Interviewer: The target is the bacterial antitoxin HicB: MSYPAEKYTYQVFWSEPDQEYVATVLEFPSLSWVAENSSEAEQRLRDLVTEVLMDMEASDEAVPEPFGHRSYSGRFNVRIPSSLHRKLAMAAAREGVSLNAYVAQTLAGAA

The starting binder is a nanobody, numbered sequentially along its chain: DVQLQASGGGSVQAGGSLRLSCVASQNSSRINTMGWYRQVPGSQRERVALIGRGNPDYAGSVEGRFTISRDNAKNSIYLQMNNLKPEDSAVYYCRAFGDDTYWGQGTQVTVSS

The predicted pose of the binder on its target:
């Protein structure tokens, strides 16, 4: 299955060290493009992504699924050291909330 | 304008290793993505590996055997090719993406069984 290049997640930012705009795409972390103009950097990167998608298709490689196409339940498991688990449980108790609520609140602040 | 000089090709027996080098003629900080492509006569060039700001990308046929790396101080990228197979025989081309797209001259890799 293949996707149009515009379905992927692009970011463009100014790079002071490079004195240029840099375009990146989340689903293809190896790909980036620099240009003096931000819309040019993004467009050139879209063209590069199109080329890489064509190459992957010709080689029968699976393409990355765009993040916007993925489904998320909001449930996942993590493994943490037992000492951290205890600290989180104690912190939740001090706040008067469940461990799950405490962790979710903490993660929301980090995101 | 960027000129790319590839080297390190040669002949090796199956299971062997080679290391390709590619040197850019100008400051590579303006070139964010570089990589290697290869071509067997009668076929289109195919992607081998790309390297930019994030994790490298590898074609499925070479993943686990080839490693691309970059040395910004020398304006260079490298391709370490281990456990080479006869199907890896091709002309290998260095490519760079910046304000434009640039190709190097190829270097022949020949893997005999």
């Amino acid at each position: 299955m293949s996707y149009p290049a515009e379905k992927y997640t692009y970011q463009v930012f100014w790079s002071e060290p490079d004195q240029e705009y840099v375009a990146t795409v989340l689903e293809f972390p190896s790909l980036s493009w620099v240009a003096e103009n931000s819309s040019e950097a993004e467009q050139r990167l879209r063209d590069l992504v199109t080329e890489v998608l064509m190459d992957m298709e010709a080689s029968d490689e699976a393409v990355p699924e765009p993040f916007g196409h993925r489904s998320y339940s909001g449930r996942f498991n993590v493994r943490i050291p037992s000492s951290l688990h205890r600290k989180l449980a104690m912190a939740a108790a001090r706040e008067g909330v469940s461990l799950n609520a405490y962790v979710a609140q903490t993660l929301a602040g980090a995101a | 304008d960027v000129q790319l000089q590839a080297s390190g090709g040669g002949s090796v027996q199956a299971g062997g290793s080679l290391r390709l080098s590619c040197v850019a003629s100008q400051n590579s900080s303006r070139i964010n993505t570089m990589g290697w492509y290869r071509q067997v006569p009668g076929s289109q060039r195919e992607r081998v590996a790309l390297i930019g700001r994030g994790n490298p990308d590898y074609a499925g046929s070479v993943e686990g055997r080839f490693t691309i790396s970059r040395d910004n101080a020398k304006n260079s990228i490298y391709l370490q090719m281990n456990n080479l197979k006869p199907e890896d025989s091709a002309v290998y081309y260095c490519r760079a993406f910046g304000d434009d797209t640039y190709w190097g001259q190829g270097t022949q890799v020949t893997v005999s069984s």

How does it sit?

Designer: Its CDR1 and CDR2 loops lie along target residues Pro29 to Val34, while Phe97 in CDR3 rests against the target's Trp33 and Leu48. Binder arginines form salt bridges with target acids: Arg30 with Glu20, Arg53 with Asp18, Arg95 with Glu51, and framework Arg47 with Asp55 and Glu61. All structures and binding effects here are computed, so experiments might disagree. Each mutant is compared with the template, the best design so far.

Interviewer: Does Arg53→Asn, in CDR2, disrupt association with the target?

Designer: Yes, severely, in the prediction. Arginine pairs with the target's Asp18 and lies against Val22. Asparagine is short and neutral, probably unable to do either job, and no reliable pose emerges.

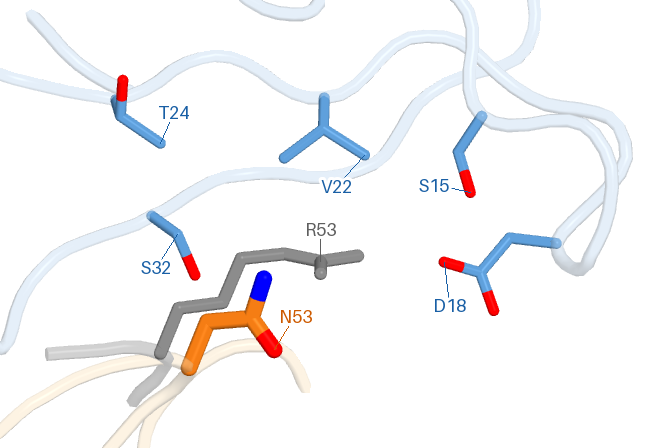
Arg53→Asn near target Asp18 and Val22, with the old side chain gray, the new one orange and target residues blue. Here and below, any dashes link polar atoms that lie close in one sampled model; some don't hold up in repeat predictions, and the text doesn't count them.

Interviewer: Any binding penalty from Arg30→Gln, in CDR1?

Designer: Yes, a predicted penalty. Arginine rests on the target's Glu20 and forms a salt bridge with it, whereas glutamine finds no lasting partner. Binder Arg53 gains contact with target Ser32, but that apparently cannot replace the charge pair.

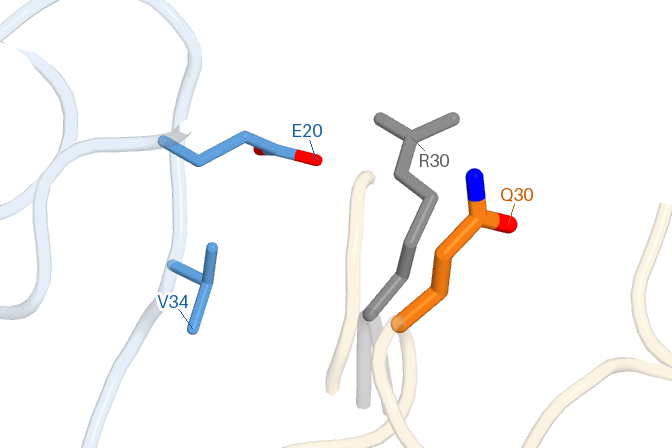
Arg30→Gln with target Glu20 and Val34.

Interviewer: How would binding shift if the binder took on Arg95→Tyr, in CDR3?

Designer: It would likely weaken sharply. Arginine makes a salt bridge to Glu51 on the target's helix, and the tyrosine mutant has no trustworthy pose. A neutral ring seems a poor partner for that acid.

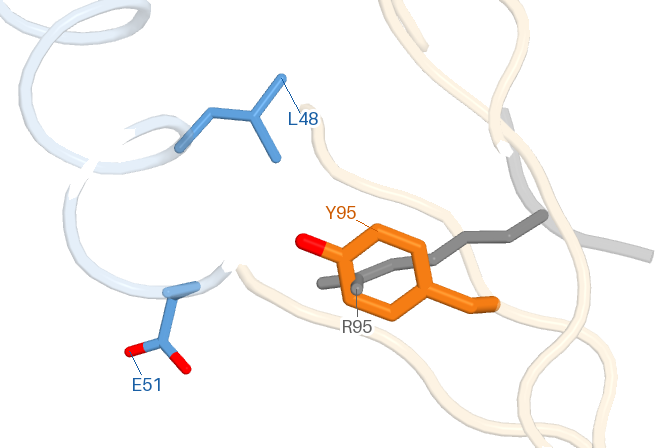
Arg95→Tyr with target Leu48 and Glu51.

Interviewer: State how Arg53→Lys alters the interaction.

Designer: The predicted interaction is greatly diminished. Lysine keeps the salt bridge to target Asp18 but loses the packing on Val22. Binder Thr33 also loses a hydrogen bond to target Ser32, though binder Asn32 and Asp99 gain contacts. Charge alone seems insufficient; arginine's reach and flat tip probably matter too.

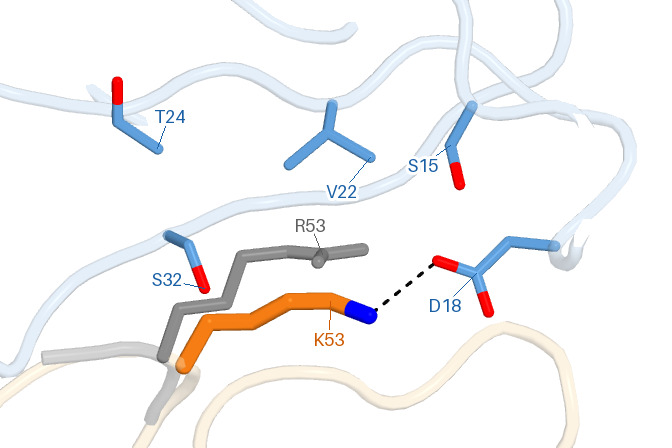
Arg53→Lys with target Asp18, Val22 and Ser32.

Interviewer: With Asp57→Thr, in CDR2, would you call the binder stronger or weaker?

Designer: Weaker, as modelled. Aspartate only grazes the target's Ser30 and Met56. Threonine hydrogen-bonds to Ser30 and packs against it, but binder Arg47 comes off Met56. These contacts don't clearly explain the decline.

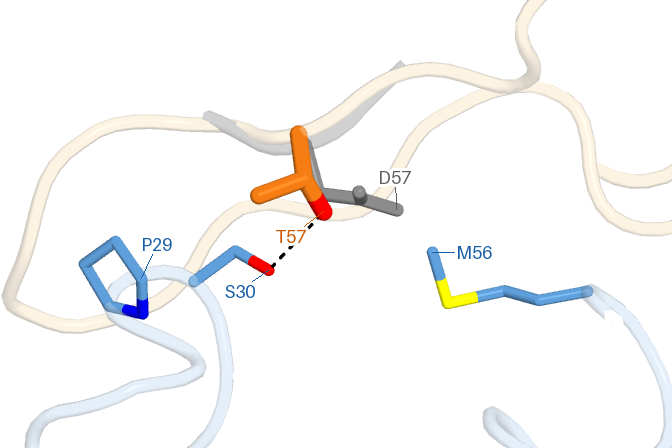
Asp57→Thr with target Pro29, Ser30 and Met56.

Interviewer: Is Arg30→Asn bad news for binding?

Designer: Yes, predicted binding suffers badly, and the complex cannot be placed with confidence. Like glutamine, asparagine has no charge to offer the target's Glu20. It is also shorter, which may be why it fares worse.

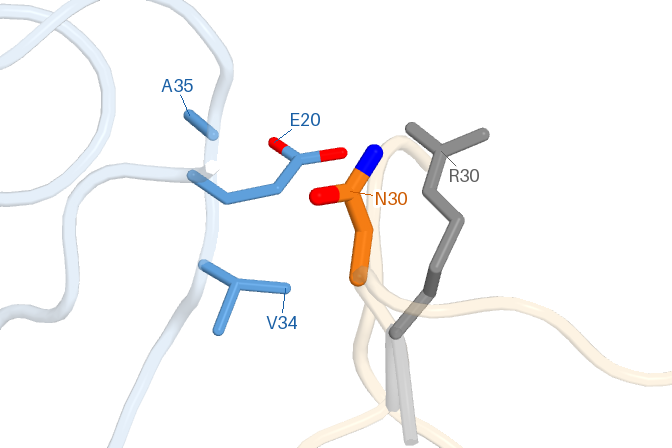
Arg30→Asn laid onto the template's pose, with target Glu20, Val34 and Ala35.

Interviewer: Does Gly52→Glu, in CDR2, disrupt association?

Designer: Yes, the computed association is poorer. Glycine makes a backbone-to-backbone hydrogen bond with target Ser30. Glutamate instead bonds to and packs on target Ser32, where binder Asn32 and Thr33 lose contacts. Binder Pro56 picks up a bond to Ser30, but Leu50 leaves target Leu31. The added side chain probably crowds a close-fitting stretch.

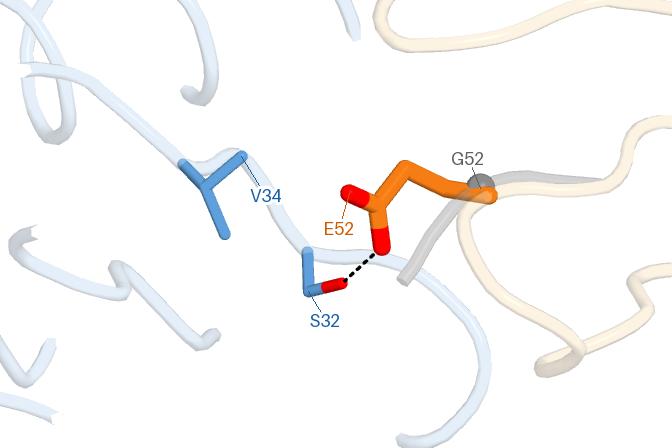
Gly52→Glu with target Ser32 and Val34, the old binder laid onto the new pose.

Interviewer: Any penalty from Asp100→Glu, in CDR3?

Designer: Yes, a penalty is predicted. Aspartate brushes the target's Trp33 and Arg44, while the longer glutamate holds no consistent contact. So small a change in contacts leaves the result largely unexplained.

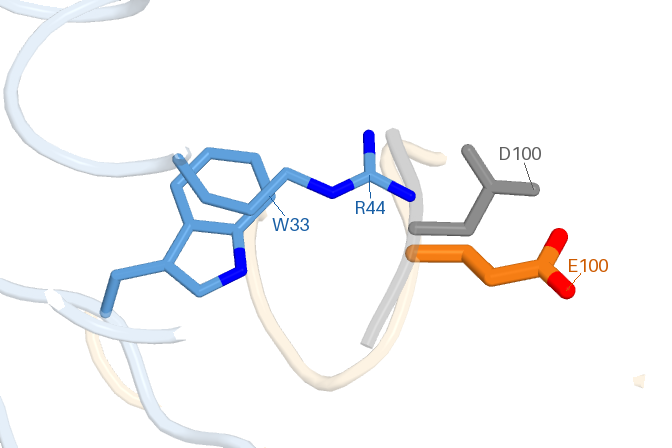
Asp100→Glu with target Trp33 and Arg44.

Interviewer: How would binding shift with Arg53→Trp?

Designer: It would likely weaken a great deal, with no dependable pose. Tryptophan is large and flat but cannot form arginine's salt bridge to target Asp18. Taken with asparagine and lysine, this suggests the site needs both arginine's charge and its shape.

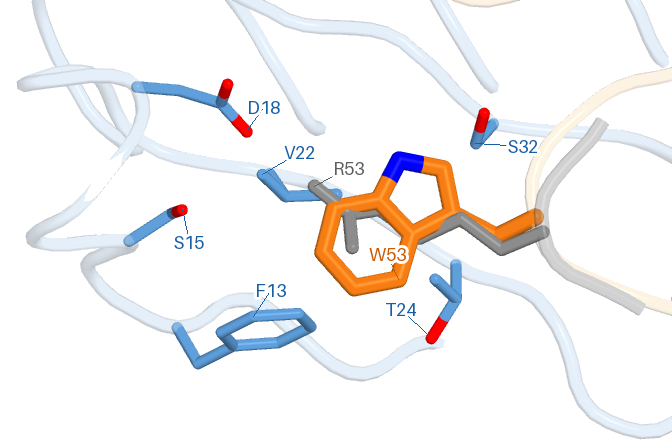
Arg53→Trp with target Phe13, Asp18 and Val22.

Interviewer: How does Asp57→Ser alter the interaction?

Designer: It leaves the predicted interaction about the same. Serine turns a glancing contact with target Ser30 into a hydrogen bond, and binder Arg30 reaches target Glu36. However, binder Arg47 loses its bonds to target Asp55 and its packing on Met56. Gains and losses may cancel, and the template keeps aspartate.

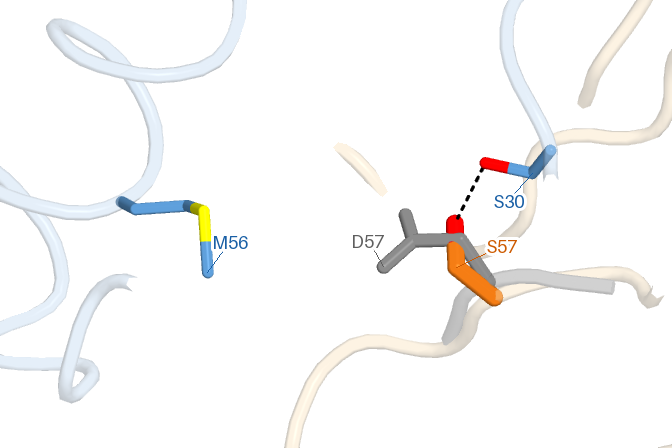
Asp57→Ser with target Ser30 and Met56.

Interviewer: Would Pro56→Gly, in CDR2, give a stronger or weaker binder?

Designer: Much weaker, by prediction. Proline hardly meets target Ser30, whereas glycine bonds to it through the backbone. Binder Asn32 and Thr33 lose contacts with target Ser32 and gain others among Trp33, Val34 and Leu48. That exchange doesn't readily explain the drop; perhaps proline's rigid ring holds the loop in shape.

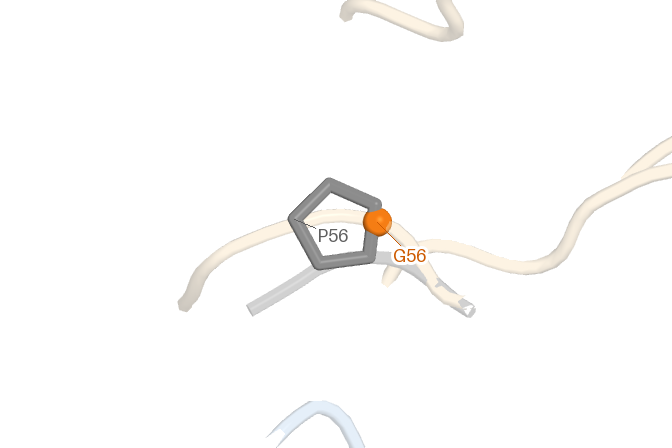
Pro56→Gly, with the old binder laid onto the new pose.

Interviewer: Is Ser29→Ile, in CDR1, bad news?

Designer: Yes, modelled binding suffers heavily. Serine only skims the target's Asp18, yet the isoleucine mutant has no convincing pose. The contacts don't say why, though a branched, greasy group may sit poorly beside that acid.

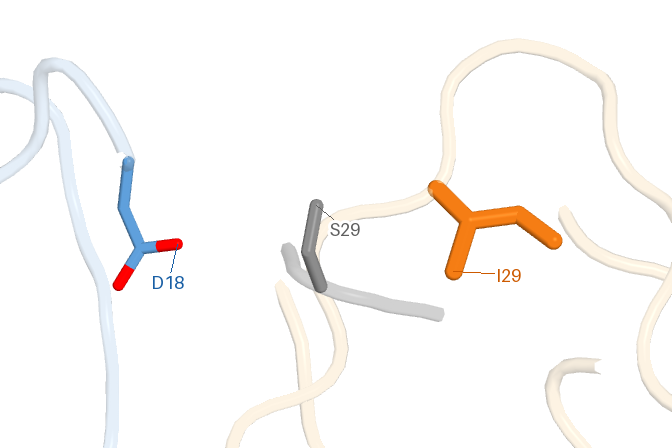
Ser29→Ile laid onto the template's pose, with target Asp18.

Interviewer: Does Ala59→Leu, in CDR2, disrupt association?

Designer: No, predicted association is essentially unaffected. Leucine packs against target Glu61, which alanine scarcely reaches. Meanwhile, binder Arg47 loses its bonds to target Asp55, and binder Leu50 slips off target Leu31. The trade appears even, and the template is unchanged.

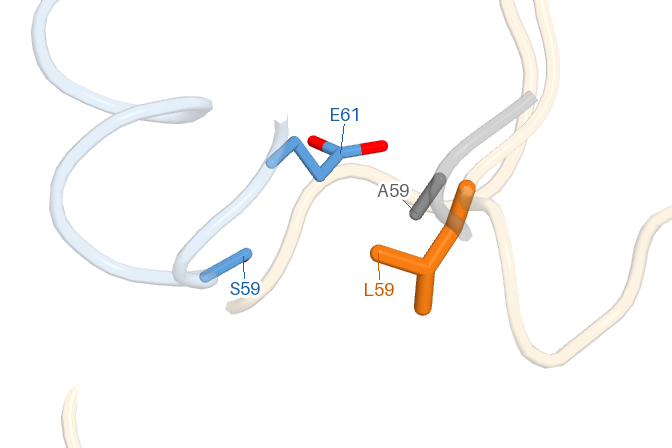
Ala59→Leu with target Ser59 and Glu61.

Interviewer: Any penalty from Thr33→Leu, in CDR1?

Designer: None; it's a predicted bonus. Threonine hydrogen-bonds to the target's Ser32, while leucine packs against its Trp33 and Leu48. Binder Asn32 also leaves Ser32, settling on Trp33 and swapping its packing on Val34 for a bond to that residue's backbone. Covering the hydrophobic patch seems worth more than the lost polar bonds. This mutant becomes the template.

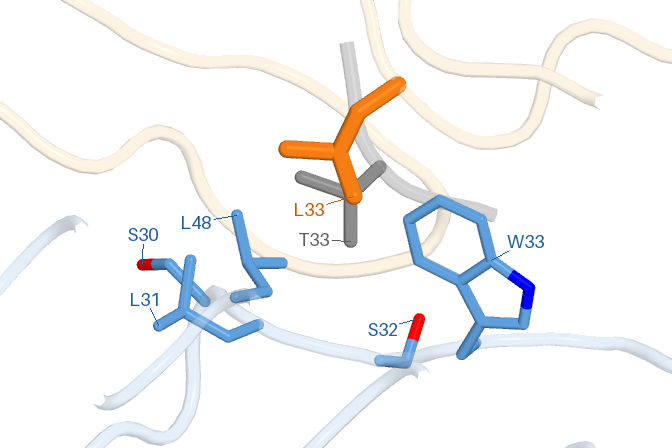
Thr33→Leu with target Ser32, Trp33 and Leu48.

Interviewer: How would binding shift if this template took on Arg95→Ser?

Designer: It would likely weaken drastically. Serine cannot supply the salt bridge to target Glu51, and the pose becomes uncertain. Since small serine and bulky tyrosine both fare badly, the missing charge is the likeliest cause.

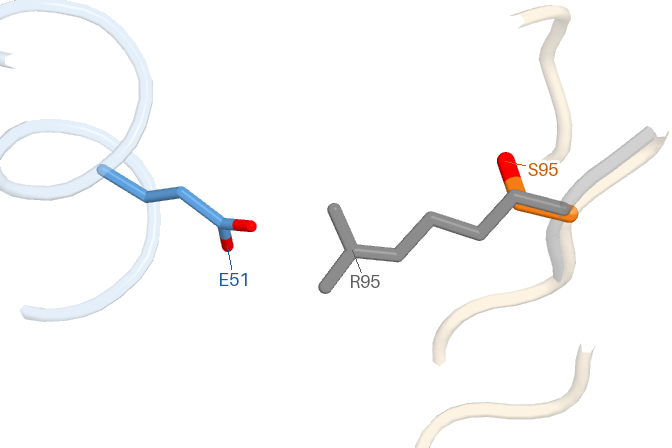
Arg95→Ser with target Glu51.

Interviewer: State how Leu50→Trp, in CDR2, alters the interaction.

Designer: The modelled interaction is much diminished. In this template, leucine lightly touches the target's Leu31 and Val52. Tryptophan packs on Val52 and Met56, and binder Tyr37 gains target Asp55, but binder Arg47 loses contacts with Val52 and Asp55. The ring may be too bulky, though the contacts alone don't account for so large a fall.

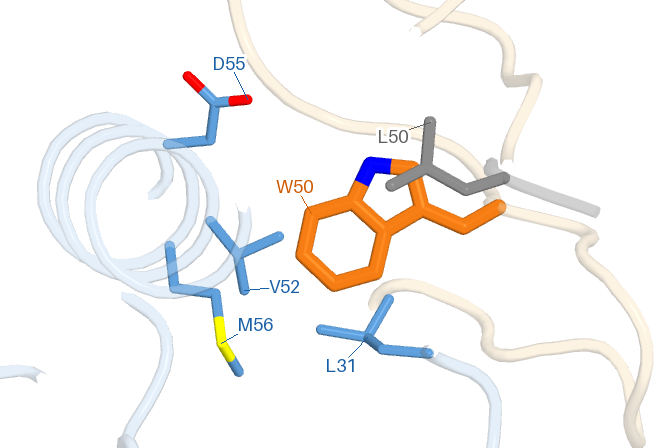
Leu50→Trp with target Leu31, Val52, Asp55 and Met56.

Interviewer: Would Asn32→Gln, in CDR1, make a stronger or weaker binder?

Designer: Stronger, as predicted. Glutamine keeps asparagine's packing on target Trp33 and its hydrogen bond to the Val34 backbone, and adds packing on Val34. The extra methylene probably improves the fit along this strand. Elsewhere, binder Tyr37 bonds to target Asp55 as binder Arg47 gives up its bonds there and its contact with Val52. This mutant is the new template.

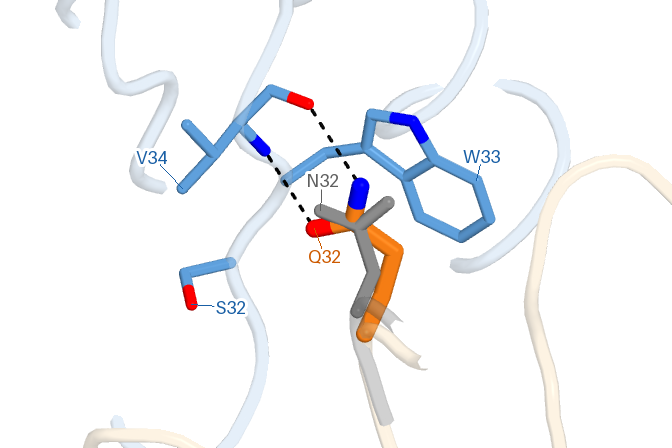
Asn32→Gln with target Ser32, Trp33 and Val34.

Interviewer: Is Thr101→Ser, in CDR3, bad news?

Designer: No, it's neutral news in the prediction. Neither side chain keeps contact with the target, so losing a methyl probably matters little. Binder Leu33 regains target Trp33 while Tyr37 loses packing on target Asp55. The template keeps threonine.

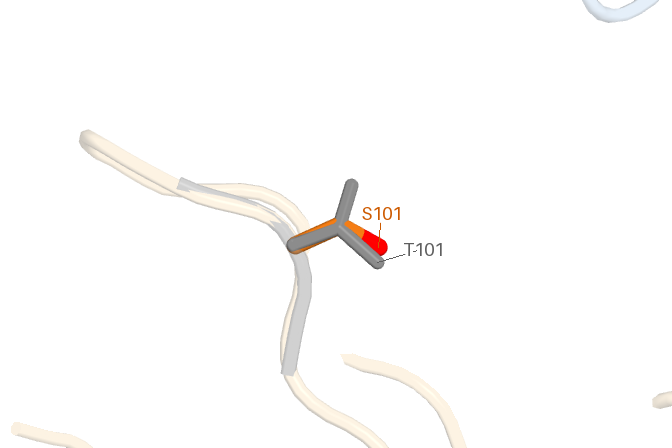
Close-up of Thr101→Ser in the binder.

Interviewer: Which design comes out best overall?

Designer: The one carrying Thr33→Leu and Asn32→Gln. It is predicted to bind far better than the start, with moderate confidence in its interface. Its sequence is: DVQLQASGGGSVQAGGSLRLSCVASQNSSRIQLMGWYRQVPGSQRERVALIGRGNPDYAGSVEGRFTISRDNAKNSIYLQMNNLKPEDSAVYYCRAFGDDTYWGQGTQVTVSS

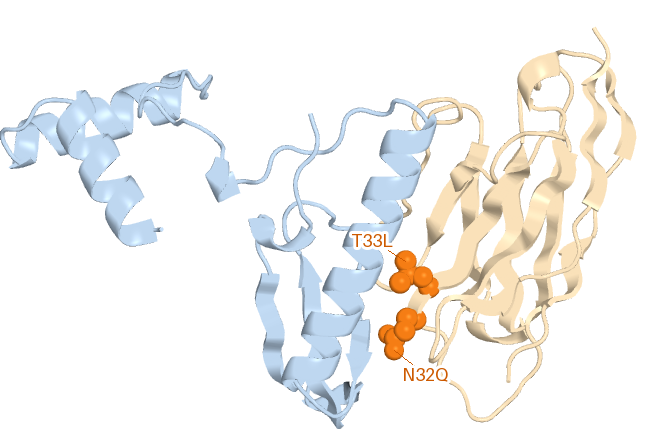
The final complex, with the target pale blue, the binder pale orange and the side chains of Gln32 and Leu33 as orange spheres.

Interviewer: What does this target want from a binder?

Designer: The predictions favor arginines at binder positions 30, 53 and 95, facing the target's Glu20, Asp18 and Glu51. Every replacement tried there is modelled as a loss, even lysine at 53. They also favor hydrophobic cover for the target's Trp33 and Leu48, from binder Leu33 and Phe97, with Gln32 long enough to pack on target Val34 while bonding to its backbone. Framework Tyr37 and Arg47 engage target Asp55 and Glu61, and the CDR2 backbone bonds to target Ser30.

The predictions discourage extra bulk at binder Ser29, Leu50 and Gly52, glycine in place of Pro56, threonine at 57 and glutamate at 100. Serine at 57 or 101 and leucine at 59 are tolerated without benefit. A new contact alone is no guarantee of better predicted binding, particularly when neighboring residues lose theirs.